# Reshaping a nanobody against N-formylglutamate amidohydrolase

The starting design is a 120-residue nanobody (VHH) with no reliable predicted position on its target, N-formylglutamate amidohydrolase from Paracoccaceae (possibly a single domain of it). Every structure and effect on binding here is a computed judgment of a modelled interface, not a measurement.

Target: PFHASLAAEIARLVALGRRPALIAVHSFTPVYHGETRRVELGVIHDEDPTLSLAVIEAAQGRGLETRLNEPYSAAGDVTHTIRLHAVPLRLPNTMLEIRNDLIADAPAQKAIAERLAPILTQALRAANALR

Starting nanobody: DVQLVESGGGLVQAGGSLGLSCAASGTIGSIAYVGWYRQAPGKQREMVATSLSETVLNYADSAKGRFTISRDNAKNTVYLQMNSLKPEDTAVYYCNYFTRDSDGRFHEYWGQGTQVTVSS

Folding the sequences together gives this model.
Amino acid sequence: PFHASLAAEIARLVALGRRPALIAVHSFTPVYHGETRRVELGVIHDEDPTLSLAVIEAAQGRGLETRLNEPYSAAGDVTHTIRLHAVPLRLPNTMLEIRNDLIADAPAQKAIAERLAPILTQALRAANALR
Amino acid sequence: DVQLVESGGGLVQAGGSLGLSCAASGTIGSIAYVGWYRQAPGKQREMVATSLSETVLNYADSAKGRFTISRDNAKNTVYLQMNSLKPEDTAVYYCNYFTRDSDGRFHEYWGQGTQVTVSS
């Protein structure tokens, strides 16, 4: 039902003449196989890196350790939602990986959302200029 | 056709340094980003360093402070200076170019890899 609902909403927006961006949001553990991950926000791209690169640029200087294709990359088959819904329609897309200690409770979730909102807004404006 | 040629790998003692280079030949288009990855035996390929622009650089935790990525866009060449090498840095190192052609399409290229071996 999730993928059918998402596909229906994308189709609705496209029918209205809109070009929606798809931002998949995931999380990852701060420690993996005994190694500490310092990346706080991973930005992963599929075939078209435009929005992902815009996110990285918008994140500069904002105190969030942001890295491209970490902790995962598209080669690891982790971009399924984007590949299914955005890539075939050539929609702007990116996948965000938030280190899950940063979203451990409601105050942390609100704090990270407030940090991400201006980053994503700036990135979407920059990526839209490249349409 | 684009070909990536890595060079600079080899055997070095712990504490030593190596400089890797990767030259792109052919018509490459504009560079979206370039980087270096590595793969040790029995492990997945991992990012070492990427250059999204001359000023926006990403380093893996294991590389930060010891390795420096740089590039020369006029020569279509990317470099990785590796200092204070450790046995754990032993791996095949691959360069990676992500480019955009004149039609606006993106292309990803990988080199064949160069072996770096750090002896204790």
């Amino acid at each position: 039902p999730f993928h059918a609902s998402l596909a229906a909403e994308i189709a609705r927006l496209v029918a209205l003449g809109r070009r929606p961006a798809l931002i998949a949001v995931h999380s990852f553990t701060p420690v993996y196989h005994g190694e500490t991950r310092r990346v706080e926000l991973g930005v992963i791209h599929d075939e078209d890196p435009t929005l992902s690169l815009a996110v990285i640029e918008a994140a500069q200087g904002r105190g969030l350790e942001t890295r491209l294709n970490e902790p995962y990359s598209a080669a690891g088959d982790v971009t399924h939602t984007i590949r299914l819904h955005a890539v075939p329609l050539r929609l702007p897309n990116t996948m965000l990986e938030i280190r899950n200690d940063l979203i451990a409770d409601a105050p942390a979730q609100k704090a990270i959302a407030e940090r991400l909102a201006p980053i994503l807004t700036q990135a979407l404006r920059a990526a839209n200029a490249l349409r | 056709d684009v070909q990536l040629v890595e060079s600079g790998g080899g055997l070095v003692q712990a504490g030593g340094s190596l400089g890797l280079s990767c030259a792109a030949s052919g018509t490459i288009g504009s560079i979206a980003y370039v980087g270096w990855y590595r793969q040790a035996p029995g492990k997945q390929r991992e990012m070492v360093a990427t250059s999204l622009s001359e000023t926006v650089l990403n380093y893996a935790d294991s590389a930060k402070g010891r390795f420096t990525i740089s590039r020369d866009n006029a020569k279509n060449t990317v470099y990785l200076q590796m200092n204070s090498l450790k046995p754990e840095d032993t791996a095949v190192y691959y360069c990676n170019y992500f480019t955009r052609d004149s039609d606006g399409r993106f292309h990803e290229y990988w080199g064949q890899g160069t072996q770096v071996t750090v002896s204790s």

Numbering is sequential along each chain and follows no antibody scheme. Each trial alters the baseline, the best design so far, which is initially the starting nanobody.

## The three binding loops

With Y33F/R100Y in place, the target is predicted to be engaged less well than by the baseline. The swaps remove a hydroxyl from CDR1 and a positive charge from CDR3. Neither version settles into a dependable pose, so contacts cannot explain the decline.

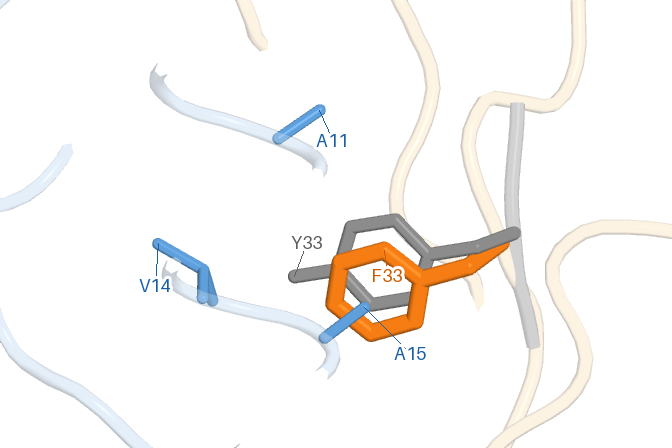
Y33F near target Ala11, Val14 and Ala15, with the old binder laid onto the new pose; old side chains are gray, new ones orange and target residues blue. Only one of the repeated predictions is pictured each time, with dashes for its possible hydrogen bonds; some don't hold up in repeat predictions, and the text doesn't count them.

According to the prediction, N58V binds better, and it becomes the baseline. The nanobody now has a defined pose, with Val58 of CDR2 just brushing target Arg67. So light a contact hardly explains the gain.

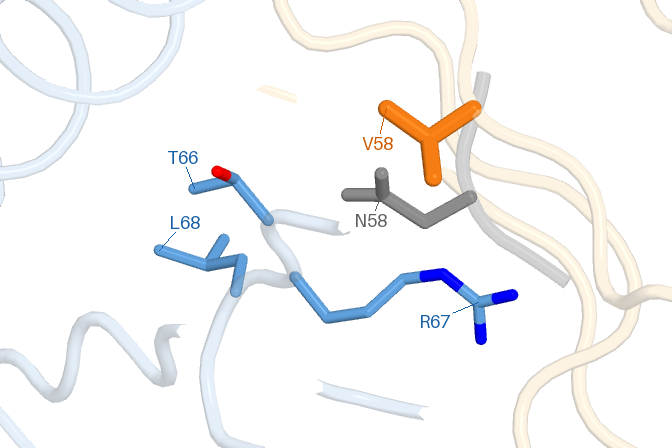
N58V beside target Thr66, Arg67 and Leu68.

Next is R105W/F106Y, and predicted affinity worsens sharply. In CDR3, Arg105 makes no lasting contact, while Phe106 rests on target Glu47, Asp48 and Pro49. The variant has no trustworthy pose, and either the bulky tryptophan or the added hydroxyl could be responsible.

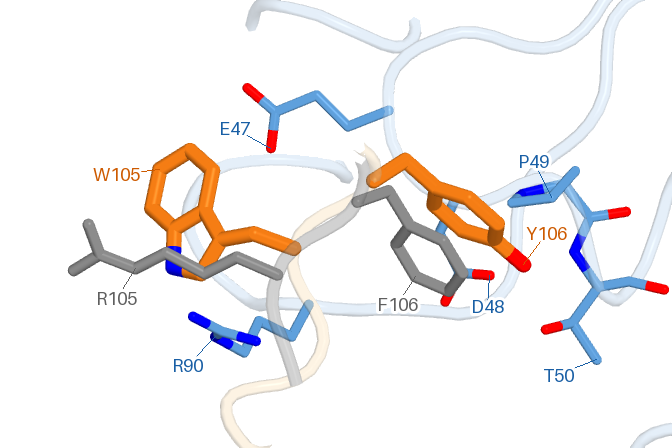
R105W/F106Y laid onto the earlier design's pose, with target Glu47, Asp48, Pro49, Thr50 and Arg90.

## The helical face from Pro49 to Glu57

For A32L/L52I, computed affinity improves greatly, and both swaps join the baseline. In CDR1, Ala32 only grazes target Pro49 and Leu53, whereas Leu32 sits firmly against Pro49. In CDR2, Ile52 keeps the leucine's partners, target Leu53, Ile56 and Leu68. Fuller coverage of the nonpolar proline ring is a plausible cause, though the two swaps are not tested separately.

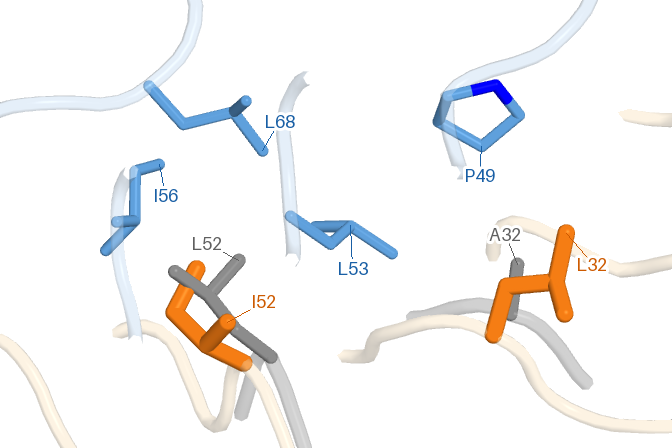
A32L/L52I among target Pro49, Leu53, Ile56 and Leu68.

In the model, S53T/V56F appears to compromise binding badly. Thr53 gives up the serine's faint touch on target Glu57, while Phe56 adds target Ile56 to the valine's partners, Glu57 and Gln60. Meanwhile, binder Ile52 loses target Ile56 and Leu68, and binder Lys64 loses its salt bridge to target Glu65. The added bulk may push CDR2 off its hydrophobic footing.

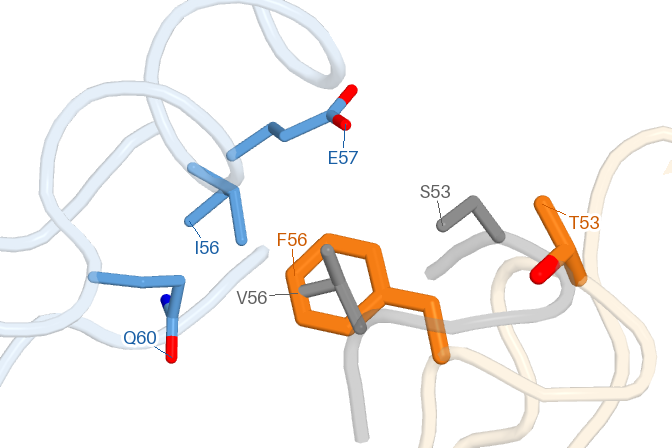
S53T/V56F beside target Ile56, Glu57 and Gln60.

## The acidic edge at Glu47 and the strand at Arg67

F106L likely binds far more loosely than the baseline, the prediction says. Leucine keeps target Asp48 and Pro49 but lets go of Glu47. New contacts elsewhere, including a salt bridge from binder Arg100 to target Asp48, do not compensate. A shorter, branched side chain may fit this edge poorly.

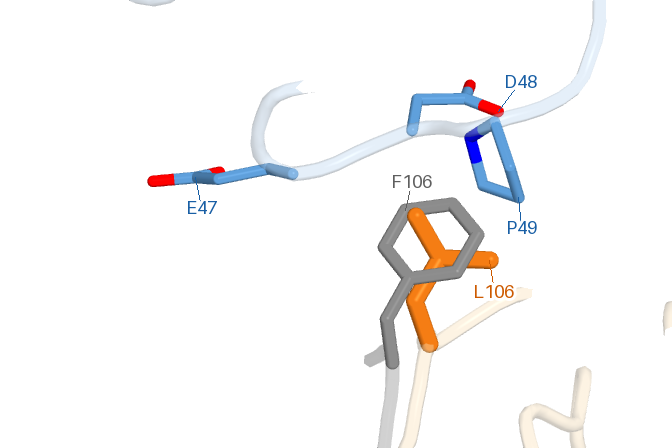
F106L against target Glu47, Asp48 and Pro49.

With V56T/F106H, the target is predicted to be engaged about as well as by the baseline, which stays. Thr56 keeps the valine's contacts and hydrogen-bonds to target Glu57, as binder Ser53 now does too. His106 covers the same three residues as phenylalanine and bonds to the backbone of target Glu47. The new bonds may only repay the cost of taking polar groups out of water.

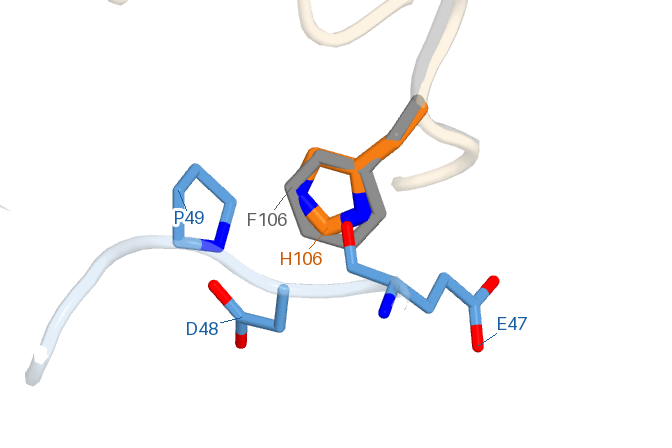
F106H against target Glu47, Asp48 and Pro49.

The prediction has V58Q/D101S binding better, and both swaps are carried forward. Val58 only skims target Ile56, Thr66 and Arg67, whereas Gln58 lies along Arg67 and Leu68 and hydrogen-bonds to the Leu68 backbone. Position 101 in CDR3 makes no stable contact before or after.

Nearby, binder Ser53 gains a hydrogen bond to target Glu57, while binder Ile52 and Val56 release Leu53 and Glu57, respectively. In the framework, binder Asp61 escapes the like charge of target Glu65, though Lys64 approaches target Arg38. Glutamine's reach to the strand is the most visible explanation, but removing a negative charge at 101 could also help.

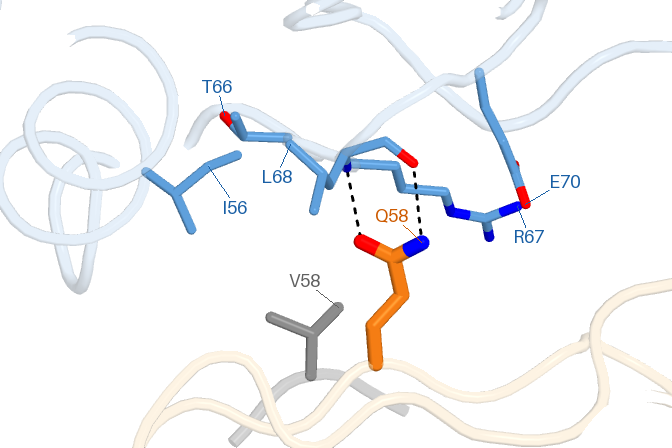
V58Q with target Ile56, Thr66, Arg67, Leu68 and Glu70.

Then comes F106M, with predicted affinity maintained and the baseline unchanged. Methionine spans target Glu47, Asp48 and Pro49 as phenylalanine does, which suggests that reach and shape matter more than aromaticity. Binder Tyr59 and Arg100 gain hydrogen bonds to target Arg67 and Thr50, while binder Asp61 loses its salt bridge to Arg67.

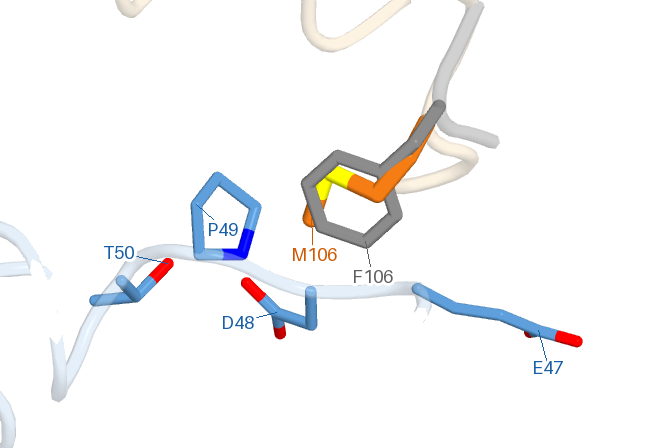
F106M with target Glu47, Asp48, Pro49 and Thr50.

## The surface around His45

For Y33Q/F106Y, computed affinity declines steeply. In the baseline, binder Tyr33 hydrogen-bonds to target His45 and presses against His45, Leu53 and Leu68, linking the helix and strand sides of the site. The variant has no reliable pose. Glutamine lacks that broad ring, but Tyr106 also featured in an earlier large drop, so either swap may be at fault.

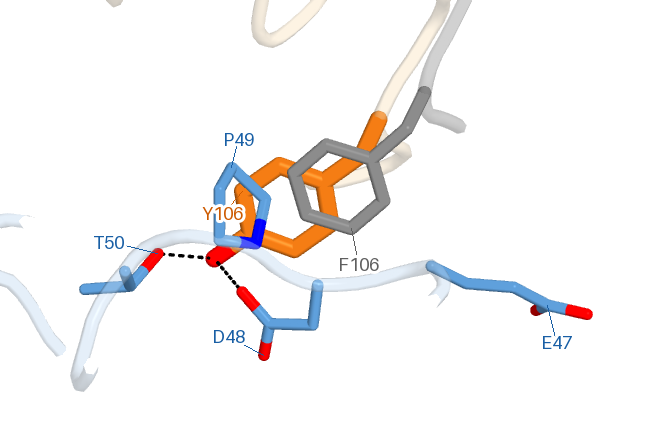
F106Y with target Glu47, Asp48, Pro49 and Thr50.

Going by the model, Y33H/Q58V appears to weaken binding severely, and the pose becomes uncertain. Histidine is shorter and more polar than the tyrosine that meets target His45, and valine's side chain cannot make glutamine's bond to target Leu68. Earlier designs hold a pose with Val58, which points toward position 33 without isolating it.

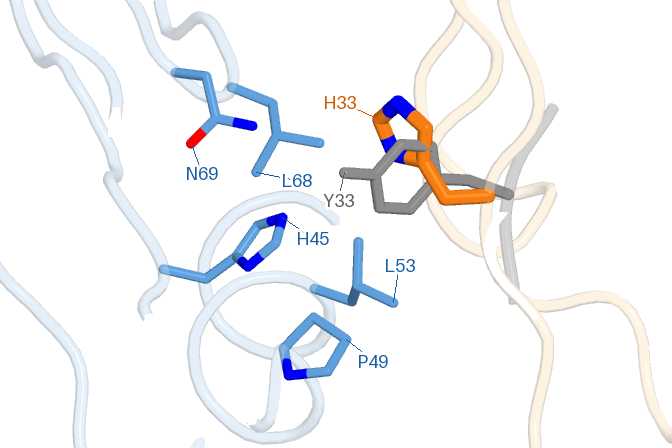
Y33H laid onto the earlier design's pose, with target His45, Pro49, Leu53, Leu68 and Asn69.

V56L/F98L is expected to be on par with the baseline and is not kept. Leu56 still leans on target Gln60, and Leu98 in CDR3 takes over phenylalanine's contacts with target His45 and Pro49. Binder Tyr33 and Met47 pick up target Asn69 and Glu70, perhaps offsetting the loss of Ser53's bond to Glu57 and Phe106's contact with Glu47. That last contact is apparently not essential in every setting.

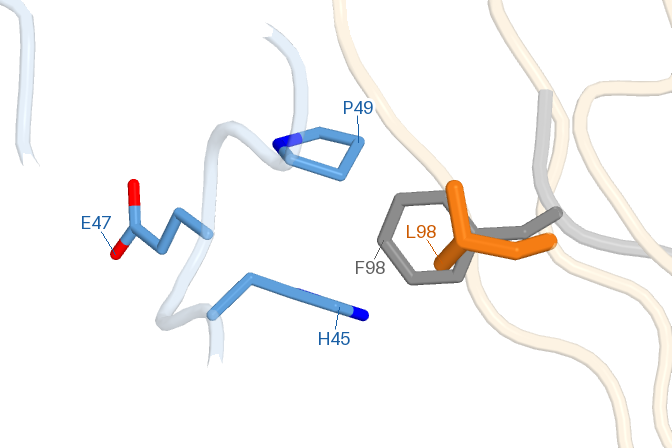
F98L with target His45, Glu47 and Pro49.

## From Pro49 across to Leu68

With L32M/F106Q, modelled engagement matches the baseline, which is retained. Met32 extends leucine's contact with target Pro49 to Thr50 and Leu53. Gln106 keeps target Glu47 and Asp48 but leaves Pro49, which binder Tyr33 now touches. Binder Arg100 gains a salt bridge to target Asp48 as Asp61 loses one to Arg67, so gains and losses may cancel.

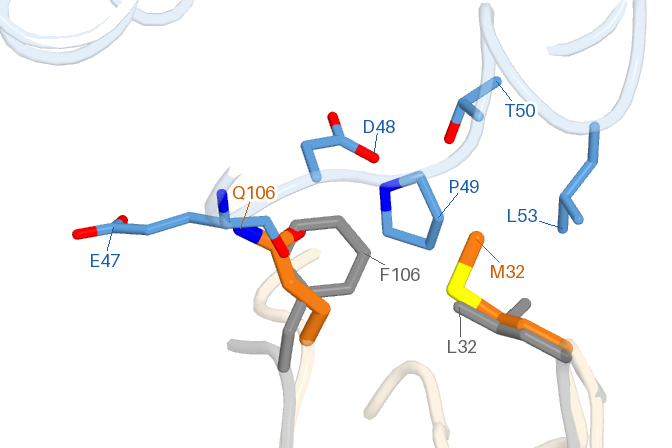
L32M/F106Q with target Glu47, Asp48, Pro49, Thr50 and Leu53.

According to the prediction, S53R/Q58D binds far worse, and no dependable pose remains. Arginine might seem a natural partner for target Glu57, but it is much larger than the serine bonded there. Aspartate is probably too short to reproduce glutamine's bond to the Leu68 backbone. Either mismatch could unseat CDR2.

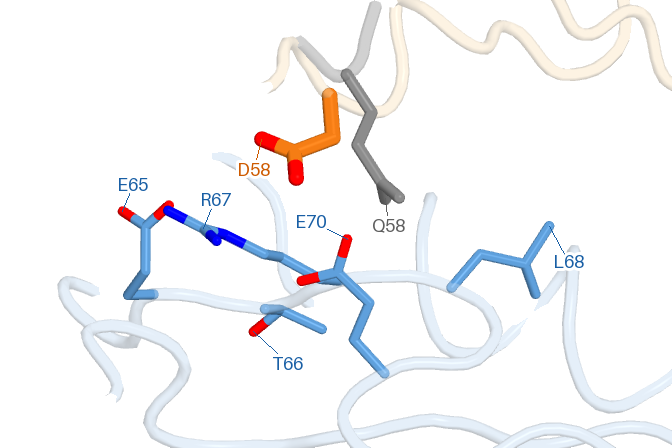
Q58D laid onto the earlier design's pose, with target Glu65, Thr66, Arg67, Leu68 and Glu70.

Turning to Q58E/F98Q, predicted affinity holds steady, and so does the baseline. Glu58 preserves both the packing on target Arg67 and Leu68 and the backbone bond, so a negative charge seems acceptable at this length. Gln98 leaves target Pro49 and only grazes His45, while binder Tyr33 and Tyr59 add hydrogen bonds to target Asn69 and Arg67.

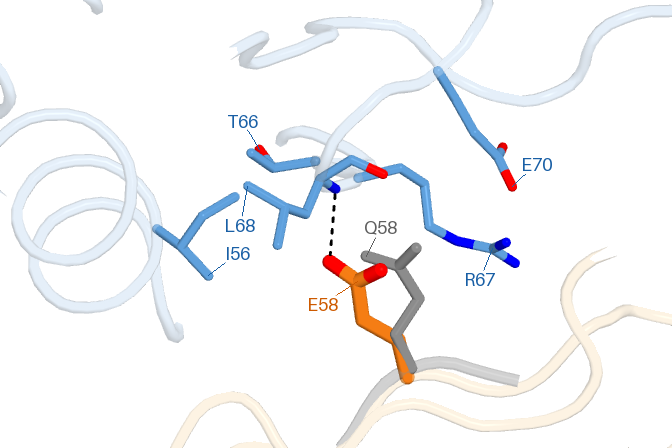
Q58E with target Ile56, Thr66, Arg67, Leu68 and Glu70.

For Y33K/I52R, computed affinity falls heavily, and the nanobody can no longer be placed reliably. The original side chains together cover target His45, Leu53, Ile56 and Leu68. Two positive charges probably suit this largely nonpolar patch poorly, since burying them costs their contact with water.

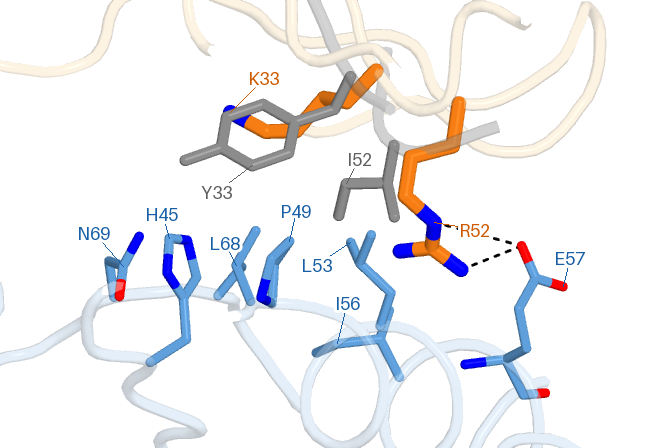
Y33K/I52R with target His45, Pro49, Leu53, Ile56, Glu57, Leu68 and Asn69.

## The whole interface

The best design carries A32L/L52I/N58Q/D101S relative to the start. It is predicted to bind far better, and its modelled interface is well defined.

Final nanobody: DVQLVESGGGLVQAGGSLGLSCAASGTIGSILYVGWYRQAPGKQREMVATSISETVLQYADSAKGRFTISRDNAKNTVYLQMNSLKPEDTAVYYCNYFTRSSDGRFHEYWGQGTQVTVSS

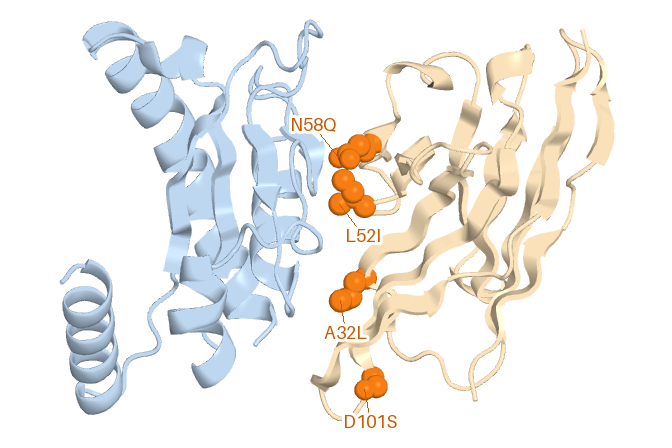
The final complex, with the target pale blue, the binder pale orange and side chains that differ from the start as orange spheres.

The predictions favor a hydrophobic center. Binder Leu32 covers target Pro49, with methionine a possible alternative, and binder Ile52 meets target Ile56 and Leu68. Binder Tyr33 lies on Leu53 and Leu68 while bonding to His45. Every variant replacing it fares worse, although each carries a second swap.

On the strand side, the predictions favor glutamine or glutamate at binder position 58, long enough to bond to the backbone of target Leu68. Framework Asp61 forms salt bridges with target Arg38 and Arg67, with Lys64 uncomfortably close to both. Facing target Glu57 and Gln60, a small serine at 53 and a modest valine, threonine or leucine at 56 are accommodated.

In CDR3, position 106 favors a side chain that lies along the target's Glu47 to Pro49 edge: phenylalanine or methionine, or histidine or glutamine in the pairs tried. Position 98 is more forgiving, accepting leucine or glutamine alongside other swaps.

The clearest thing to avoid is leucine at 106. On evidence from paired swaps only, the predictions also disfavor tyrosine at 106, positive charges at 33 and 52, extra bulk at 53, phenylalanine at 56 and aspartate at 58.